Mutating a nanobody against a Paenibacillus DUF3303 protein

The target is a DUF3303 domain-containing protein from Paenibacillus: MYACMMEYRIEDKHREEYLDWLRQLAETHPQAILYEGTDQHGLFVEVWPASTAEEAQRIQDAARAGAAPWRELTVWTGGKINAWSFRRLT

The starting nanobody, numbered sequentially along its chain: EVQLVESGGGLVQPGGSLRLSCAASGRTDSIYYMAWFRQAPGQEREFVAGIDLDDGKTLYADSVRGRFTNSRDNSKNTLYLQMNSLRAEDTAVYYCAAIAGSRRRRRFGALDTIYWGQGTLVTVSS

Structure prediction before any mutation:
């Protein structure tokens, strides 16, 4: 089991649009695990499970490139989306 | 199917410049995003620069911002990477990537297909 994790910041002026987008993302990709930061305002994390390292890398590449579904996200974040791939240890 | 062919790699001294090209052919009408990635020996492939083919918006990795410029020709079938102020750490194989999908359904559908070129080597050394 693997995962791609990504993090980014959403300014308050984009928050309403972003949360609407996030609800739609959750409906179409229920496997994604979505978090909001508790001690950093506007910080968000997406965790995307993957069956293989190749799949995790593909998700990472797509998010970093700003491909769908993350295309609108590049506008709100100014292109600052951090993404990494992980192997699950447990 | 989409085919991508990179060219323009070579040996260059630190502080020099190089221009990479990526020619796309085949079923290119579904491509909506193109990007450059690079991979140094023993390292993971990393994003360098991307361009949205609908609105022309560009994205750059922080390590290359201000030194590299992504662009395309008017036909939208060729992507260029102008690399200035090159450093030893820019040494890598540079890959072109193209992302294709249905524009009407790509926002929340399945992940779109990524096509890769074979890469072109850039070596920055004295």
């Amino acid at each position: 089991m693997y995962a791609c994790m990504m993090e980014y910041r959403i300014e308050d002026k984009h928050r309403e649009e972003y949360l609407d987008w996030l609800r739609q993302l959750a409906e179409t990709h229920p496997q994604a695990i979505l978090y909001e930061g508790t001690d950093q305002h506007g910080l968000f994390v997406e965790v995307w499970p993957a069956s293989t390292a190749e799949e995790a890398q593909r998700i990472q590449d797509a998010a970093r490139a700003g491909a769908a579904p993350w295309r609108e996200l590049t506008v709100w974040t100014g292109g600052k989306i951090n993404a990494w791939s992980f192997r699950r240890l447990t | 199917e989409v085919q991508l062919v990179e060219s323009g790699g070579g040996l260059v001294q630190p502080g020099g410049s190089l221009r990479l090209s990526c020619a796309a052919s085949g079923r290119t009408d579904s491509i909506y995003y193109m990007a450059w990635f690079r991979q140094a020996p023993g390292q993971e492939r990393e994003f360098v620069a991307g361009i949205d083919l609908d609105d022309g918006k560009t994205l750059y990795a922080d390590s290359v911002r201000g030194r590299f410029t992504n662009s395309r020709d008017n036909s939208k079938n060729t992507l260029y990477l102008q690399m200035n102020s090159l450093r030893a750490e820019d040494t890598a194989v540079y890959y072109c990537a193209a992302i294709a999908g249905s524009r009407r359904r790509r926002r929340f559908g399945a992940l779109d297909t990524i096509y890769w070129g074979q890469g072109t080597l850039v070596t920055v050394s004295s």

Every structure and binding change here is a computational prediction, with nothing measured.

The first design makes two mutations in the nanobody's CDR3 loop, R107K and F108M. Arg107 grazes the target's Ala68 and Pro69, and Phe108 makes a backbone hydrogen bond to its His29. The modelled interaction gets weaker, so the starting sequence remains the reference, the best design so far. No reliable pose emerges, and the loss can't be assigned to either mutation.

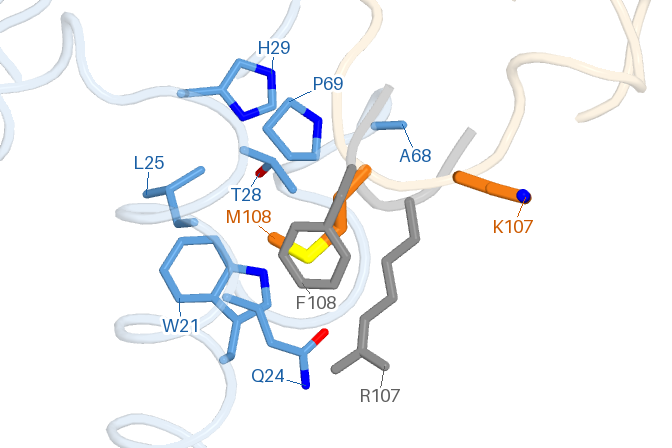
R107K and F108M near target His29, Ala68 and Pro69, with old side chains gray, new ones orange and target residues blue. In every panel, a dashed line is a polar contact in that particular model; the text counts only contacts that most of the models share.

Next come D54W in CDR2 and I99F in CDR3. Asp54 has no steady contact, while Ile99 rests on the target's Ala67. The pair strengthens the modelled interaction and becomes the reference. Trp54 still has no lasting contact, but Phe99 spreads across target Ala62, Ala65 and Ala67. Alanines leave room for a broad ring to lie close, so Phe99 is the likelier contributor, though the two arrive together.

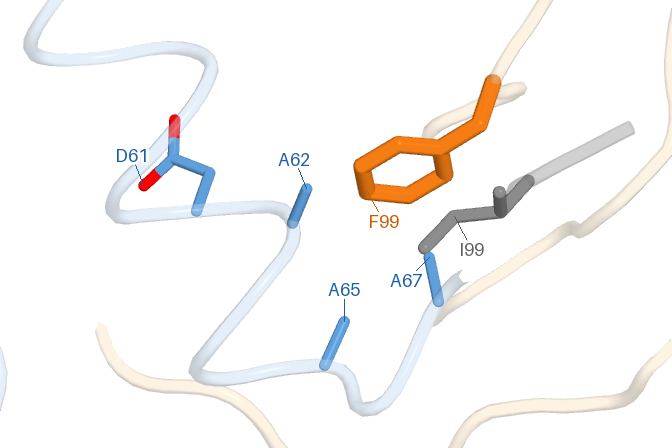
I99F beside target Asp61, Ala62, Ala65 and Ala67.

W54D and F99I undo those mutations, and R107S joins them. Trp54 makes no steady contact, Phe99 covers the target's alanine patch, and Arg107 brushes its Ala68. The modelled interaction gets much weaker. With no dependable pose to inspect, losing the ring is a plausible cause, but serine may add to the cost.

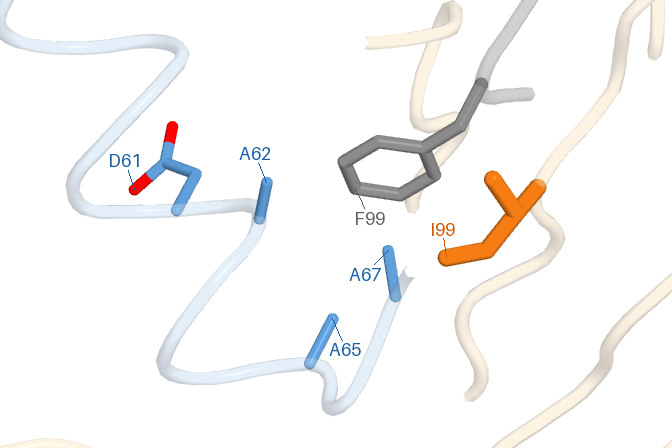
F99I with target Asp61, Ala62, Ala65 and Ala67.

A35F enlarges a CDR1 alanine that only just reaches the target's Ala65. The result is a far weaker modelled interaction and no trustworthy pose. Position 35 usually sits tightly among a nanobody's own side chains, so a ring here may crowd them or hold the target away.

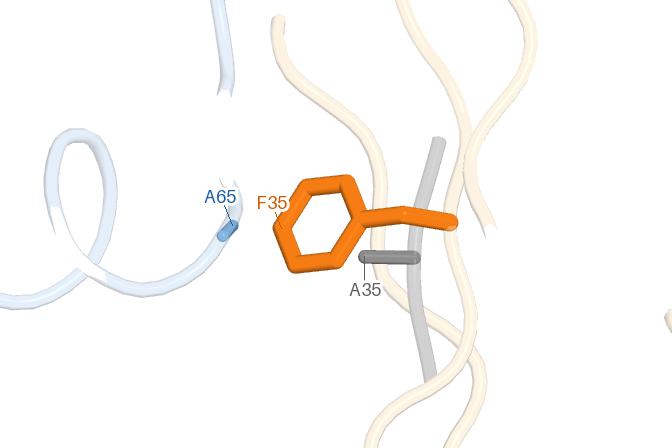
A35F next to target Ala65.

The following design pairs L59W in CDR2 with I114G in CDR3. Leu59 lies against the target's Thr74, and Ile114 against its Arg58. The modelled interaction weakens sharply, and the complex has no convincing arrangement. Tryptophan may be too bulky, or glycine may remove useful packing and loosen the loop.

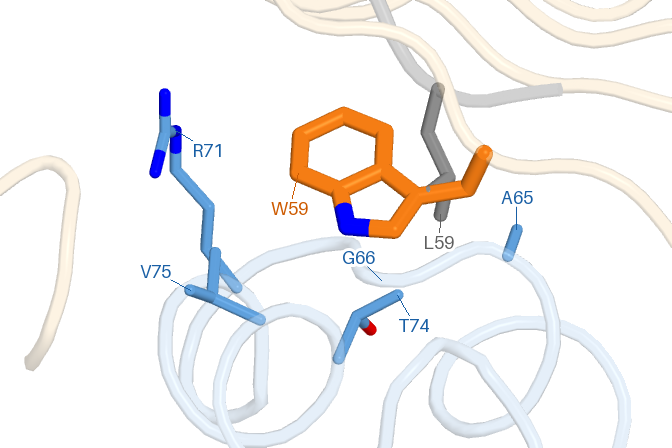
L59W near target Arg71, Thr74 and Val75.

R107Y, L111Y and D112N all fall in CDR3. Arg107 skims the target's Ala68, Leu111 has no steady partner, and Asp112 makes a backbone hydrogen bond to target Arg58. This time the modelled interaction gets stronger, and all three join the reference.

Tyr107 now leans on target His29, Tyr111 has no consistent contact, and Asn112 only brushes Arg58. The nanobody's unchanged Arg106 also engages, packing against target Trp21 and hydrogen bonding to Gln24 and, through backbone, to Thr28. The loop seems to settle better against that helix, though no single mutation can take the credit.

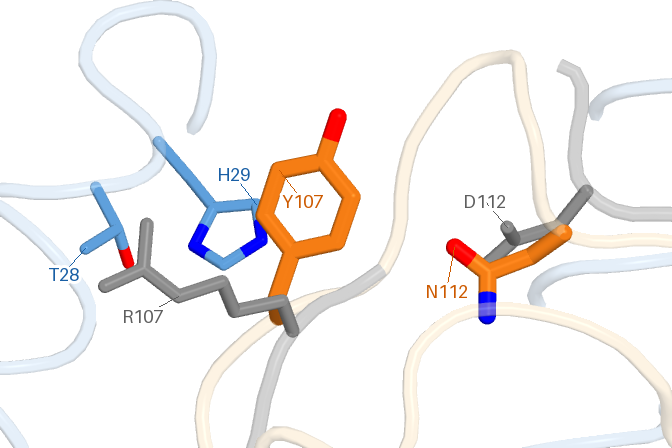
R107Y and D112N, shown with target Thr28 and His29.

Another design combines L59V with the CDR3 mutations R104G and T113E. Leu59 touches the target's Thr74, Arg104 has no regular contact, and Thr113 grazes target Arg58. The modelled interaction comes out much weaker. Val59 still reaches Thr74, and neither Gly104 nor Glu113 finds a partner, but Arg106 loses its hold on target Trp21, Gln24 and Thr28. That suggests residues with little contact of their own help position the loop.

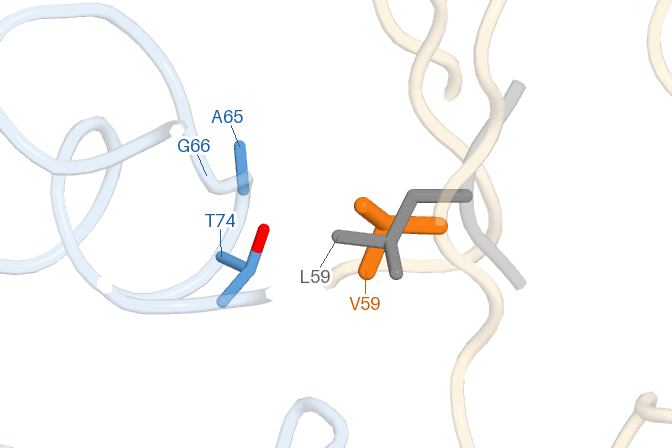
L59V with target Ala65, Gly66 and Thr74.

D55Y, Y107K and N112E each alter a charge. In CDR2, Asp55 forms a salt bridge with the target's Arg71, while Tyr107 rests on its His29 and Asn112 lightly touches its Arg58. Together they leave the modelled interaction far weaker, without a credible pose. Tyrosine can't supply the salt bridge and lysine lacks a ring to lay on histidine, so either loss could matter.

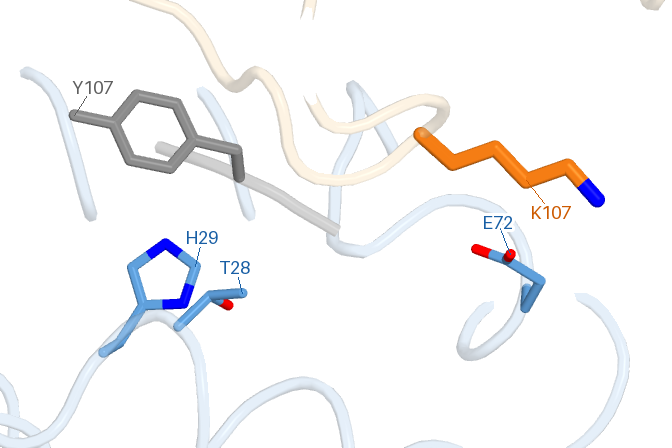
Y107K laid onto the reference pose, near target Thr28, His29 and Glu72.

R104G and T113E return, now with F99I. Arg104 has no steady contact, Thr113 is at the edge of target Arg58, and Phe99 covers target Asp61 as well as the alanines. Again the modelled interaction gets much weaker, and no pose is reliable. The returning pair has already appeared in a weaker design, so this says little about position 99 alone.

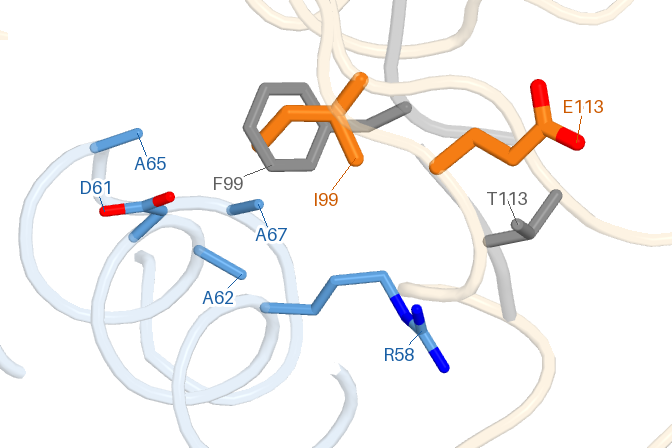
F99I and T113E with target Arg58, Asp61, Ala62, Ala65 and Ala67.

F108W changes a single CDR3 ring. Besides its backbone bond to the target's His29, Phe108 by now nestles against target Ile59, Ala62, Pro69 and Trp70. The modelled interaction gets stronger, making this the new reference. Trp108 keeps those contacts and extends to target Arg58. The larger ring probably fills this mostly hydrophobic site better, enough to outweigh the loss of Arg106's backbone bond to target Thr28.

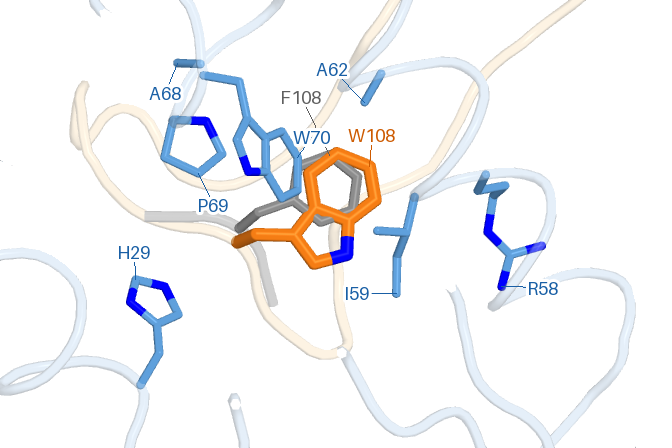
F108W among target His29, Arg58, Ile59, Ala62, Pro69 and Trp70.

T113Y puts a ring in place of the threonine that grazes the target's Arg58. This mutation alone makes the modelled interaction much weaker. There is no dependable pose to explain why, though tyrosine may be too large for this part of the loop.

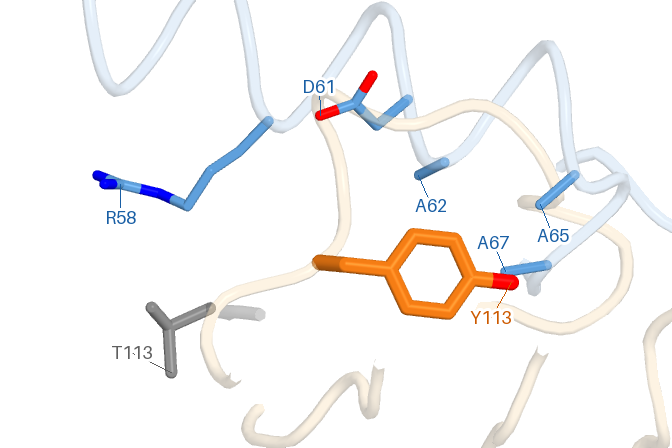
T113Y laid onto the reference pose, near target Arg58, Asp61 and Ala62.

Y33L and L59A shrink two side chains. In CDR1, Tyr33 hydrogen bonds to the backbone of the target's Ala65 and lies over Ala65, Gly66 and Ala67, while Leu59 meets target Thr74. A much weaker modelled interaction follows. Leu33 keeps only the packing on Ala65, and Ala59 no longer holds Thr74. The nanobody's Tyr32 picks up target Ala67, and its Lys57 moves clear of the like-charged target Arg71, but these apparently can't repay the lost bond and packing.

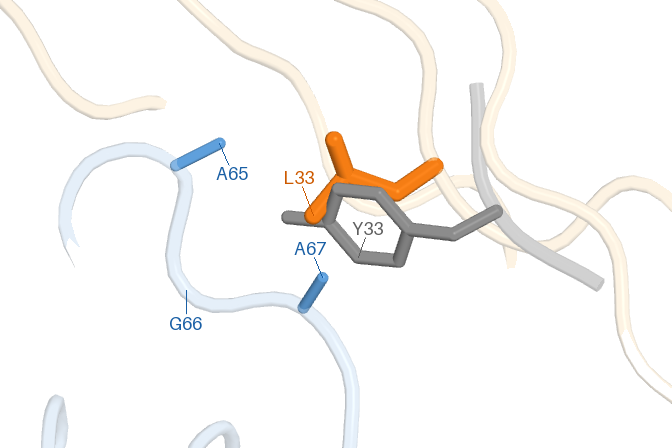
Y33L against target Ala65, Gly66 and Ala67.

F99M swaps the ring covering target Asp61, Ala62, Ala65 and Ala67 for a flexible chain. The modelled interaction gets weaker. Met99 holds on to Ala62 only. With position 99 now tested alone, it appears that being hydrophobic is not enough, and that the ring's breadth matters.

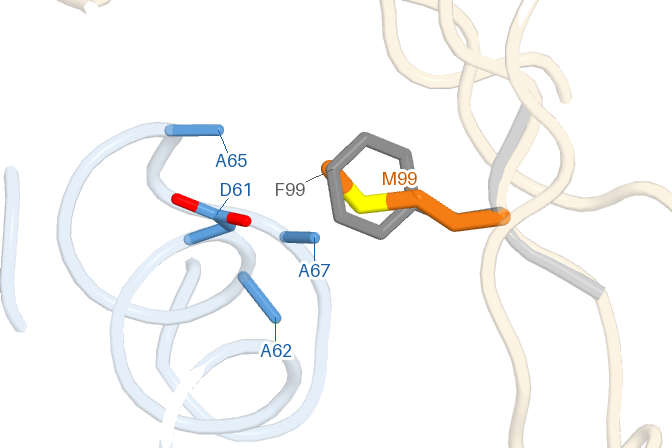
F99M beside target Asp61, Ala62, Ala65 and Ala67.

Y33R replaces the tyrosine that bonds to target Ala65 and covers Gly66 and Ala67. The modelled interaction becomes far weaker, with no convincing pose. Arginine can donate hydrogen bonds, but those small residues offer nothing to balance its charge. Taken with the leucine design, this suggests the site favors a flat ring with a polar tip.

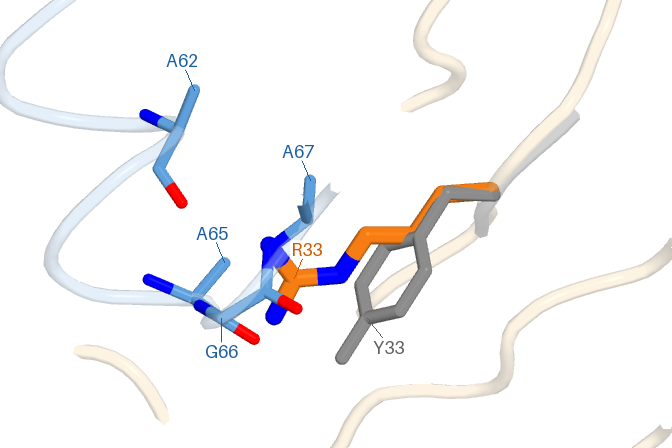
Y33R laid onto the reference pose, by target Ala62, Ala65, Gly66 and Ala67.

Y32S in CDR1 is paired with N112L. Tyr32 packs against the target's Ala68 and hydrogen bonds to its backbone, while Asn112 skims target Arg58. The design has a much weaker modelled interaction. Leu112 gains packing and a backbone bond with Arg58, but Ser32 has no steady contact. The nanobody's Arg106 lets go of target Trp21 and Gln24, its Phe37 leaves target Asp61, and its Arg103 comes near the like-charged target Arg71. The local gain seems to be outweighed by these wider losses.

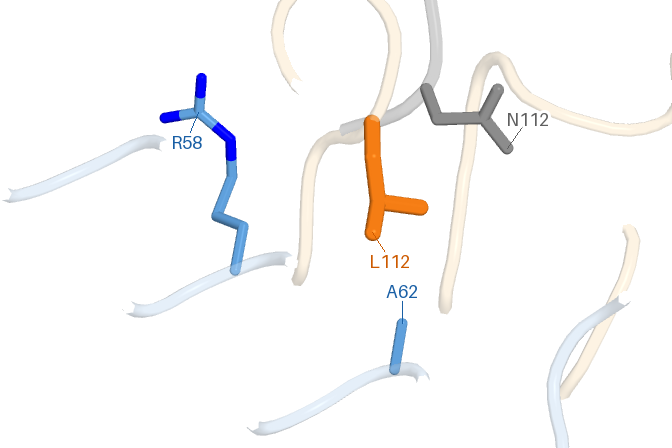
N112L with target Arg58 and Ala62.

D55T, Y107E and T113I come next. Asp55 pairs with the target's Arg71, Tyr107 now only brushes its Thr28, His29, Ala68 and Pro69, and Thr113 grazes its Arg58. The modelled interaction weakens greatly, and no reliable pose remains. Threonine can't form the salt bridge, but all three positions have been changed in other weaker designs, so the cause is unresolved.

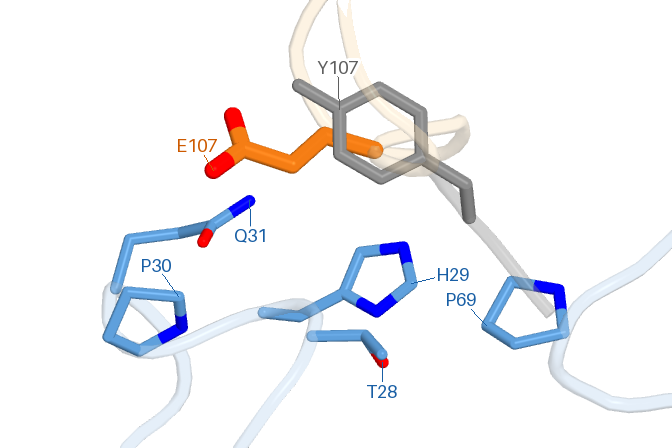
Y107E near target Thr28, His29, Gln31 and Pro69.

T113V keeps the shape of the threonine beside target Arg58 but trades its hydroxyl for a methyl group. Even so, the modelled interaction gets weaker. Val113 grazes Arg58 just as before, while Arg106 loses its packing on target Trp21. Every replacement at 113 has come with a loss, so threonine's small size and hydroxyl may both help to shape the loop.

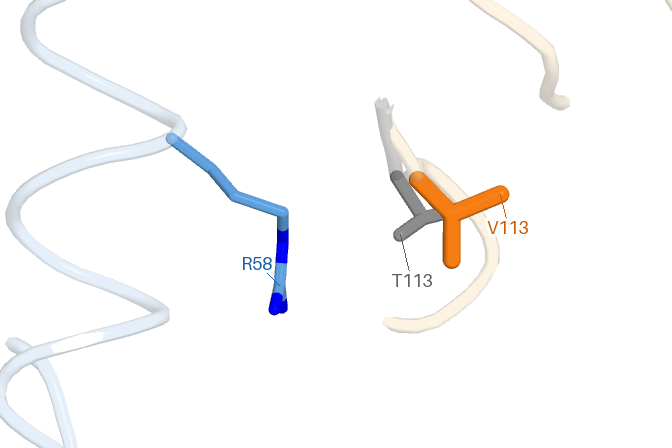
T113V next to target Arg58.

The best design is therefore the reference carrying D54W, I99F, R107Y, F108W, L111Y and D112N: EVQLVESGGGLVQPGGSLRLSCAASGRTDSIYYMAWFRQAPGQEREFVAGIDLWDGKTLYADSVRGRFTNSRDNSKNTLYLQMNSLRAEDTAVYYCAAFAGSRRRRYWGAYNTIYWGQGTLVTVSS

Its modelled interaction is much stronger than that of the starting nanobody, and the predicted interface is moderately confident.

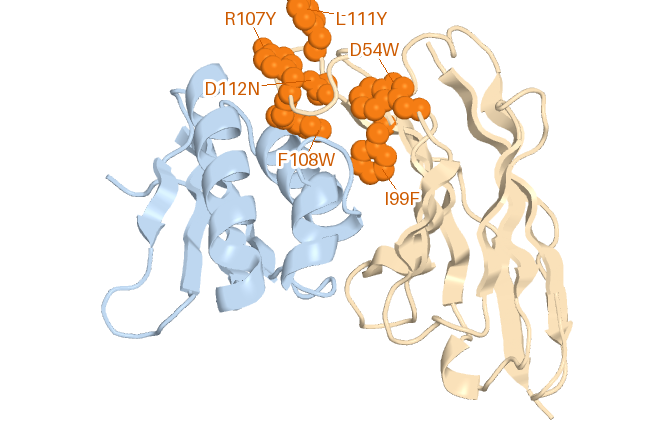
The whole final complex, with the target pale blue, the nanobody pale orange and side chains that differ from the start as orange spheres.

On this target, the predictions favor aromatic side chains over the stretch from Arg58 to Trp70. The clearest cases are tryptophan at nanobody position 108, in the hydrophobic site by target Ile59, Pro69 and Trp70, phenylalanine at 99 over the alanines, and tyrosine at 33, bonded to the backbone of Ala65. Tyr32 plays a similar role on target Ala68, though it was never changed alone. The nanobody's Phe37, Phe47, Leu59, Ile114 and Trp116 add further packing.

Around that core, the predicted interface pairs opposite charges. The nanobody's Asp52 and Asp55 meet target Arg71, and its Glu44, Arg45 and Asp62 meet target Arg64, Asp61 and Lys80, respectively. Its Arg106 bridges to target Glu72 while touching Trp21 and Gln24. None of these was tested alone, nor were the nanobody's Lys57 and Arg105, which still sit near the like-charged Arg71.

The predictions disfavor a bulky ring at 35, a positive charge at 33, giving up the ring at 99, and replacing Thr113. More tentatively, they favor keeping the acid at 55 and the tyrosine at 107. They also favor leaving CDR3 seated so that Arg106 reaches the target, which may depend on residues with hardly any contact of their own.